# Reviewing minibinder substitutions against a GrpB family protein

The target is a GrpB family protein from Paenibacillus solanacearum, possibly a single domain of it. Its site combines strands and loops rich in arginine and histidine with a helical face bordering a hydrophobic pocket. All structures and binding effects described here come from computation, not experiment.

Target sequence: MERNVVIVPYRSDWSAQYEKASEEVKEVFGSAILGMEHIGSTSVKGLSAKPIIDFMVGVHDLSVVNPFIEPLRDIRFEHVFHPELPNRRFFRRGERGAGTHHLHIYTFGSDEWNQNLLFRNYLRANSDALKRYEQLKKQLADQYPQDRAAYTKAKHPFITEIIEMAKTSISF

Starting binder: MTAEELIKEYRKLLFKLFFEDKNTGDPHSVNEIKKYMLKEFKETGNYEYYDEVLEIFDDIAELNPF

Computed backbone of the complex, before any changes:
């Protein structure tokens, strides 16, 4: 049975939920962290979102993560192995499909790292794009209330458009 | 091909479609793949794998940080 698509109005405490988790994760990784960022829709003030905190850690090389798997588990971040995606690591706090936090680990400065920041920063800086994304997500949640994969797939063209617009609108 | 092997092949196909081909937003293709997979497991008597099939789609959704 697939889980429901859930979107709630922006909550001002999402930033604090990120900060608390980021402090705990920073304690585990120490100097292995080259960057840490709040990402996804909860990182954009005013944007309705699924109430799950996405954030990312940048490391020099993904093999660095291996010794931290058990310490991360001690703070309730479970490693979820996805061999199909060799260029990232994924940890979840909470239940599968209903977590409170998603920790994404990338090589610092990789395309994946940069695209997350381009998307976030563009939406933070462009209220029209923020409103378009919010309207799209609400429409898709109505259309696919119990089909999270279809919901996710239908967002891809907008996400691609925003990233491309962010790339072409960057002044040096 | 065993049900376990078939799940692995579908997982590989679906991950490629979601993470390598980001330009199409056609959720109809997702629904058709889902229907086909569940129908194939029904016809072979592999009802116990339905949750594993649905799990692939949940994994894909949670891996999207956007």
């Amino acid at each position: 049975m697939e889980r429901n698509v859930v979107i709630v109005p922006y909550r001002s405490d999402w930033s604090a939920q990120y900060e608390k988790a980021s402090e705990e994760v920073k304690e585990v990784f120490g100097s292995a962290i080259l960057g840490m960022e709040h990402i996804g829709s909860t990182s954009v003030k005013g944007l309705s979102a699924k109430p799950i905190i996405d954030f990312m850690v940048g490391v020099h090389d993904l093999s660095v993560v291996n010794p931290f798997i058990e310490p991360l588990r001690d703070i309730r971040f479970e490693h979820v192995f996805h061999p199909e995606l060799p260029n990232r690591r994924f940890f979840r706090r909470g239940e599968r499909g209903a977590g409170t936090h998603h920790l994404h680990i990338y090589t610092f400065g990789s395309d994946e790292w940069n695209q997350n920041l381009l998307f976030r920063n563009y939406l933070r800086a462009n209220s029209d794009a923020l409103k378009r994304y919010e309207q799209l997500k609400k429409q898709l949640a109505d259309q696919y209330p119990q089909d999270r994969a279809a919901y996710t797939k239908a967002k891809h063209p907008f996400i691609t458009e925003i990233i491309e617009m962010a790339k072409t609108s960057i002044s040096f | 091909m065993t049900a376990e092997e078939l799940i692995k092949e579908y997982r590989k196909l679906l991950f490629k479609l979601f993470f390598e081909d980001k330009n199409t937003g056609d959720p109809h293709s997702v629904n058709e793949i889902k229907k086909y997979m569940l129908k194939e497991f029904k016809e072979t008597g592999n009802y116990e794998y339905y949750d594993e099939v649905l799990e692939i789609f949940d994994d894909i959704a949670e891996l999207n940080p956007f």

The binder has 66 residues and three helices. Each candidate is compared with the parent, the best design up to that point.

## Leu63 to Arg, Phe66 to Leu

With Leu63 to Arg and Phe66 to Leu, predicted binding is greatly reduced. Arg63, in the third helix, still reaches target Leu85 and Phe90 but brings positive charge near target Arg88, a possible source of repulsion. The smaller terminal Leu66 loses target Gln115, Asn116 and Ile163.

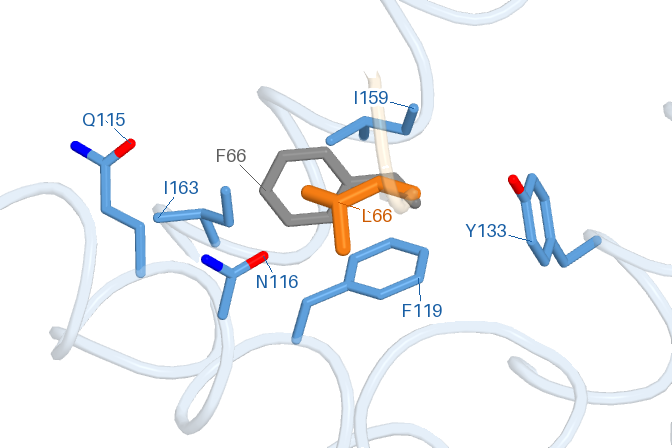
Phe66 to Leu near target Phe119 and Ile163, with the old side chain gray, the new one orange and target residues blue. Throughout, dashed lines are the polar contacts of just the one model drawn; some don't hold up in repeat predictions, and the text doesn't count them.

## Glu62 to Asp

Shortening Glu62 to Asp makes the modelled interaction stronger. This third-helix acid keeps its salt bridge to target Arg92 and its hydrogen bonds to Gly97 and His102, while adding a bridge to Arg148. The shorter side chain seems to sit better between these arginines. This candidate becomes the parent.

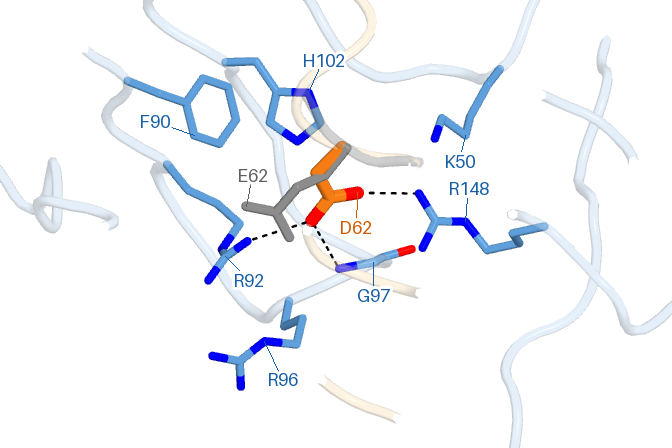
Glu62 to Asp with target Arg92, His102 and Arg148.

## Phe66 to Leu

Phe66 to Leu alone leaves predicted binding essentially unchanged, and the parent stays. Leucine retains target Phe119 and Ile159 but again gives up Gln115, Asn116 and Ile163. That tolerance suggests Arg63 was the liability in the first candidate.

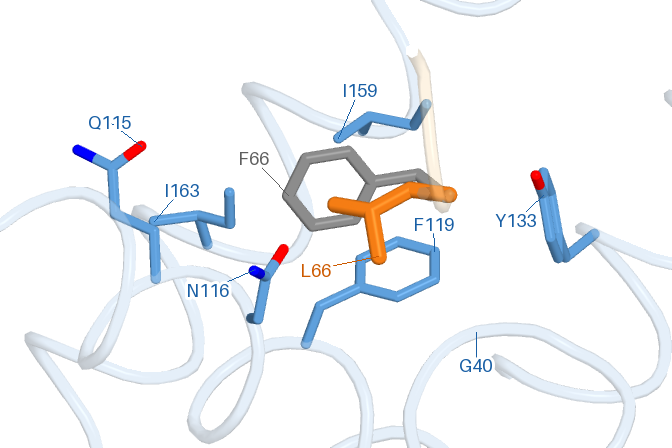
Phe66 to Leu beside target Phe119, Ile159 and Ile163.

## Val30 to Trp, Glu55 to Asp, Asp62 to Glu

Together, Val30 to Trp, Glu55 to Asp and Asp62 to Glu are computed to be highly unfavorable. Trp30, in the second helix, adds contact with target Ala150, and Asp55 preserves the salt bridge to target Arg96. Glu62 loses target Arg148 and His102's hydrogen bond. Undoing the earlier gain probably contributes, though tryptophan's bulk may too.

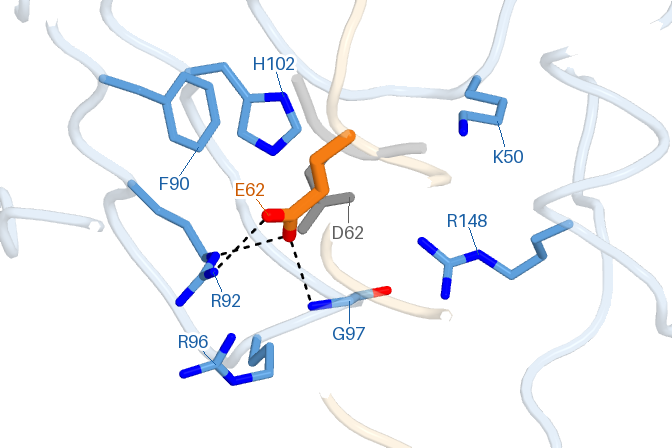
Asp62 to Glu with target Arg92, His102 and Arg148.

## Phe57 to Leu, Phe66 to Gly

Predicted binding holds roughly steady with Phe57 to Leu and Phe66 to Gly, so neither is adopted. Leu57 still meets target Ala149. Gly66 leaves the hydrophobic pocket empty, but its backbone hydrogen-bonds to target Ser41 and Tyr133, perhaps compensating.

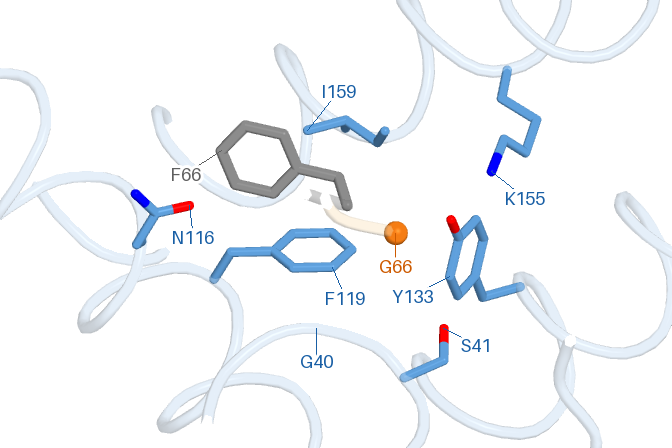
Phe66 to Gly near target Ser41, Phe119 and Tyr133.

## Leu54 to Val, Asp59 to Lys, Leu63 to Ala

The modelled interaction gets much weaker with Leu54 to Val, Asp59 to Lys and Leu63 to Ala, all in the third helix. Val54 only grazes target Met1. Lys59 forfeits salt bridges to target Arg92 and Arg96, and Ala63 no longer reaches target His82 or Phe90. Both charge reversal and lost hydrophobic contact are plausible causes.

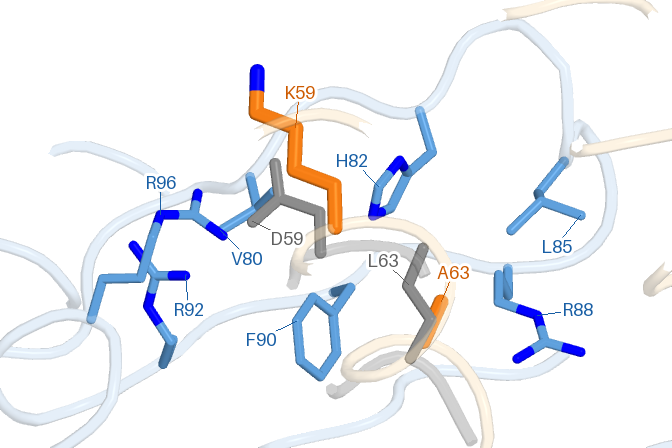
Leu63 to Ala and Asp59 to Lys near target His82, Phe90, Arg92 and Arg96.

## Phe19 to Met, Leu63 to Glu

Combining Phe19 to Met with Leu63 to Glu sharply reduces predicted binding. Met19, in the first helix, still touches target Leu85. Glu63 hydrogen-bonds to target His156 but abandons His82 and Phe90. A charge may suit that ring-lined patch poorly, although the two effects cannot be separated.

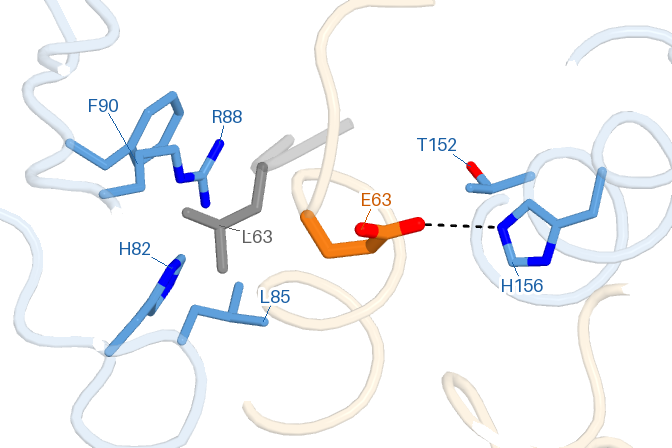
Leu63 to Glu among target His82, Phe90 and His156.

## Phe19 to Leu

On its own, Phe19 to Leu makes the modelled interaction far weaker. Leucine still contacts target Leu85, so its own contacts do not explain the drop. Nearby, binder Phe15, Leu17 and Phe18 lose interactions with target Leu85, Lys153 and Ala149, respectively. The ring may help position the first helix.

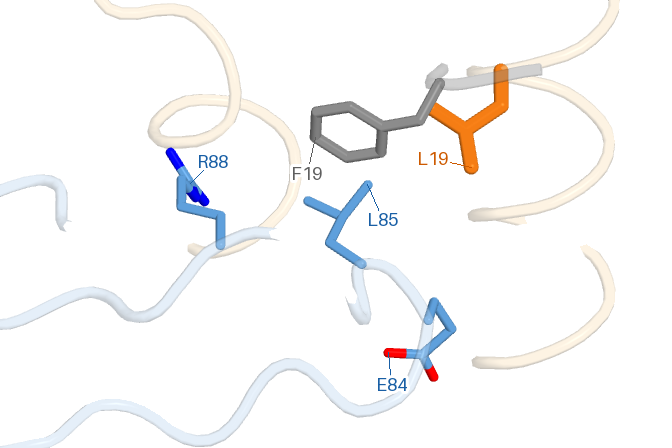
Phe19 to Leu beside target Glu84, Leu85 and Arg88.

## Lys22 to Thr, Ala61 to Leu

Predicted binding is improved by Lys22 to Thr with Ala61 to Leu. Thr22, in a loop, stays against target His156 and adds a backbone hydrogen bond with Thr160. Leu61 extends alanine's contact with target Arg148 to Ala149 and Thr152, covering more of that helix. Either could account for the gain, and both enter the parent.

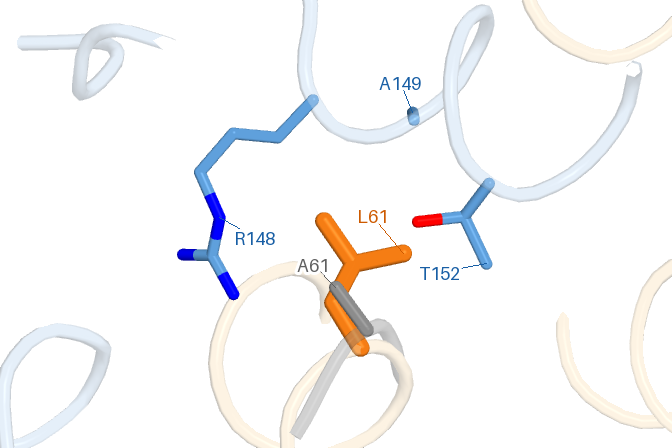
Ala61 to Leu against target Arg148, Ala149 and Thr152.

## Thr22 to Ser, Asp26 to Ser, Phe66 to Ala

Thr22 to Ser, Asp26 to Ser and Phe66 to Ala are jointly computed to be unfavorable. Ser22 trades its hydrogen bond with target Thr160 for bonds with Lys153 and His156, while position 26 remains peripheral. Ala66 loses target Asn116 and Ile163. Since even glycine was tolerated there, the cause may lie elsewhere, perhaps in binder Lys34 and Asp62 losing salt bridges to target Asp147 and Arg148.

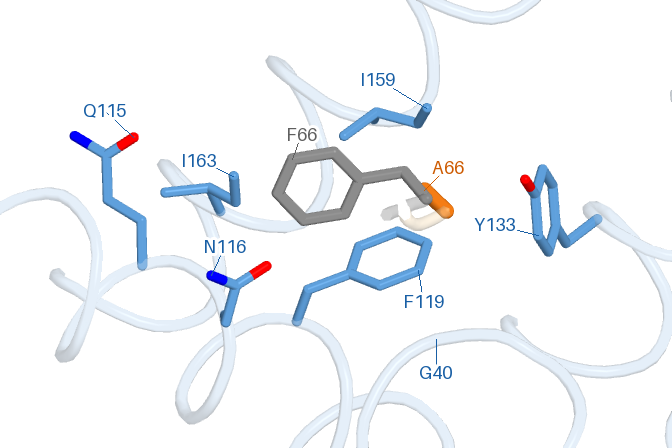
Phe66 to Ala near target Asn116, Phe119 and Ile163.

## Asp58 to Glu

Lengthening Asp58 to Glu reduces predicted binding. This third-helix acid keeps its salt bridge to target Arg148 but loses the one to Arg3, along with contact with Gly97. Aspartate's shorter reach appears better matched to these arginines in this parent.

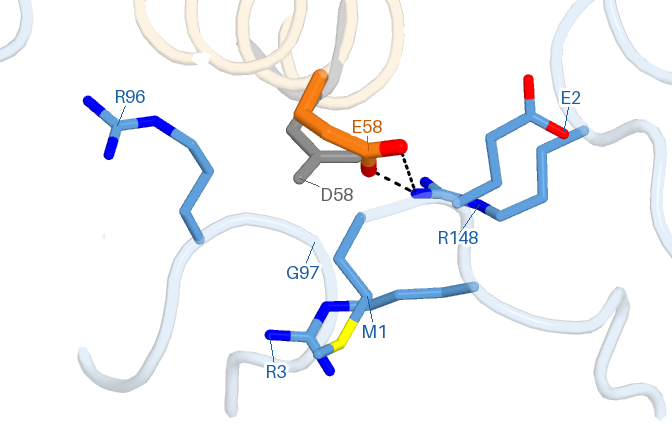
Asp58 to Glu with target Arg3, Gly97 and Arg148.

## Phe19 to Leu, Asp58 to Phe, Phe66 to Asn

With Phe19 to Leu, Asp58 to Phe and Phe66 to Asn, the modelled interaction gets much weaker. Uncharged Phe58 cannot form the salt bridges to target Arg3 and Arg148, and Asn66 keeps only part of the pocket contact. Leu19 still meets target Leu85, but its earlier result suggests it could explain much of the loss.

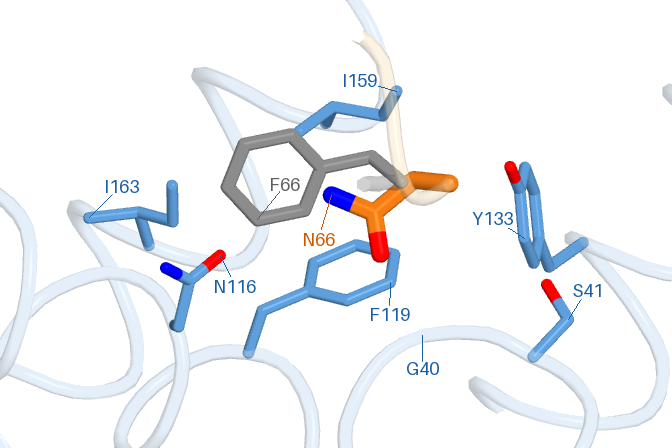
Phe66 to Asn near target Phe119, Tyr133 and Ile159.

## Pro27 to Val, Leu63 to Met, Asn64 to Gln

The set of Pro27 to Val, Leu63 to Met and Asn64 to Gln is computed to be favorable. Val27, in the second helix, broadens contact from target Ala150 to include Tyr144, Lys153 and Ala154. Met63 keeps a hydrophobic chain against target His82 and Phe90, and the longer Gln64 gains a hydrogen bond to target His156. All are carried forward, with their individual contributions unresolved.

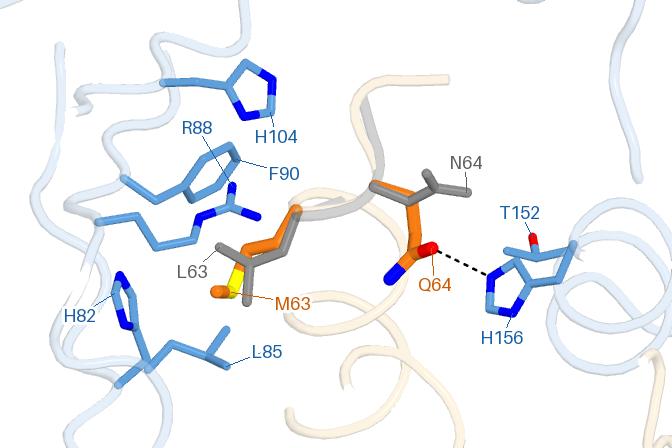
Leu63 to Met and Asn64 to Gln with target His82, Phe90, Thr152 and His156.

## Phe18 to His, Phe19 to Gln, Phe66 to Leu

Predicted binding is greatly reduced by Phe18 to His, Phe19 to Gln and Phe66 to Leu. Phe18 had lain against target Ala149, Thr152, Lys153 and His156, and Phe19 against Leu85. Neither polar replacement holds a lasting contact. Leu66 behaves much as it did when tolerated alone, which points toward the first helix.

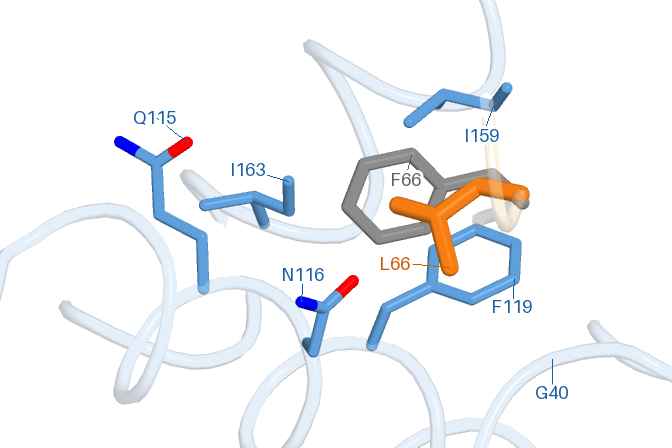
Phe66 to Leu beside target Phe119, Ile159 and Ile163.

## Ile56 to Val, Asp58 to Glu

Ile56 to Val with Asp58 to Glu leaves predicted binding about the same, and the parent is retained. Position 56 has no persistent target contact. Glu58 loses target Gly97 but keeps Arg148. This parent already lacks the bridge from Asp58 to target Arg3, which may explain why glutamate now carries no clear cost.

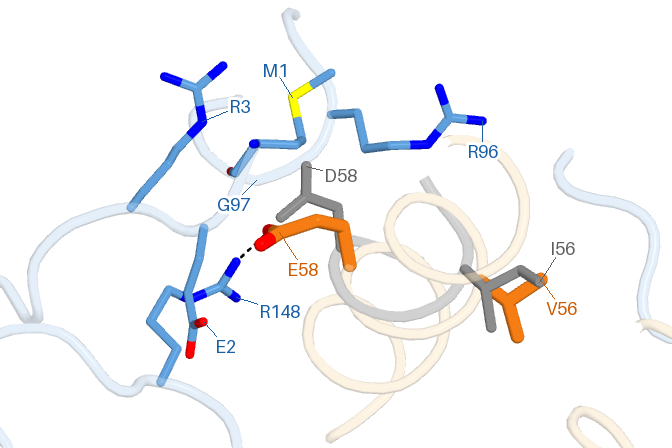
Asp58 to Glu and Ile56 to Val, shown with target Arg3, Arg96 and Arg148.

## Phe18 to Leu, Asn31 to Pro, Glu55 to Asp

The modelled interaction gets far weaker with Phe18 to Leu, Asn31 to Pro and Glu55 to Asp. Leu18 retains target Ala149 but loses Thr152 and Lys153. Pro31 meets target Asp147, yet proline could distort the second helix. Asp55 adds a salt bridge to target Arg3, not enough to rescue the combination.

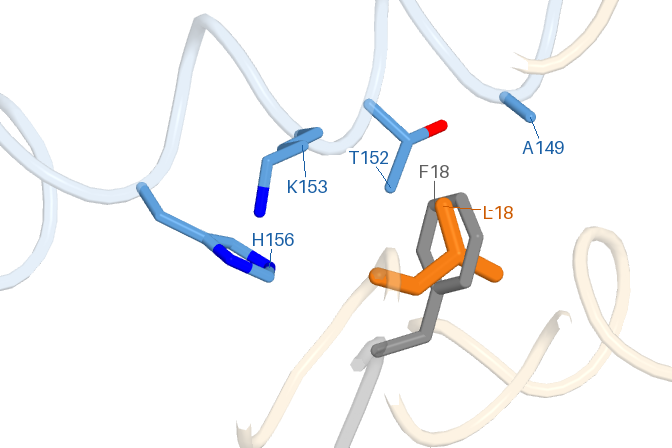
Phe18 to Leu against target Ala149, Thr152, Lys153 and His156.

## What the predictions favor

The best design carries Lys22 to Thr, Pro27 to Val, Ala61 to Leu, Glu62 to Asp, Leu63 to Met and Asn64 to Gln. Its predicted binding is greatly improved over the start, and its interface is confidently modelled.

Final binder: MTAEELIKEYRKLLFKLFFEDTNTGDVHSVNEIKKYMLKEFKETGNYEYYDEVLEIFDDILDMQPF

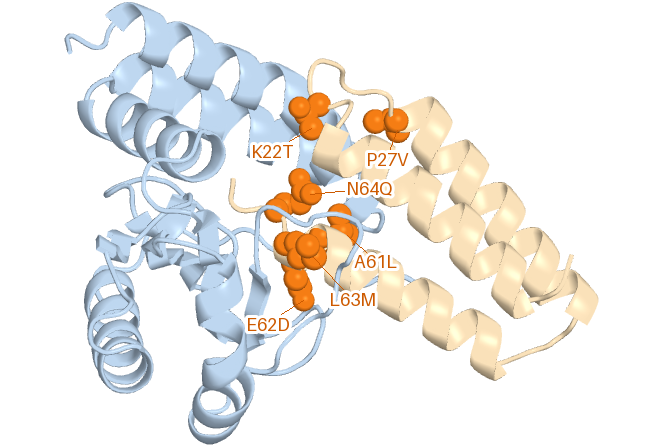
The final complex, with the target pale blue, the binder pale orange and substituted side chains as orange spheres.

The predictions favor acids at binder positions 58, 59 and 62, facing target Arg92, Arg96 and Arg148. The evidence is clearest for Asp62, while the preference for Asp58 depends on the parent.

They also favor Phe19 against target Leu85 and, less directly, Phe18 against the target helix bearing Lys153. Leucine or methionine suits position 63, beside target His82 and Phe90. Val27 and Leu61 supply hydrophobic cover, and Thr22 and Gln64 add hydrogen bonds, though these were tested only in groups. Position 66 can accept smaller residues despite its extensive contacts.

Avoid replacing Phe19, even with leucine. Combined substitutions also argue against replacing Phe18, removing the negative charge at 58 or 59, and putting alanine or a charged side chain at 63.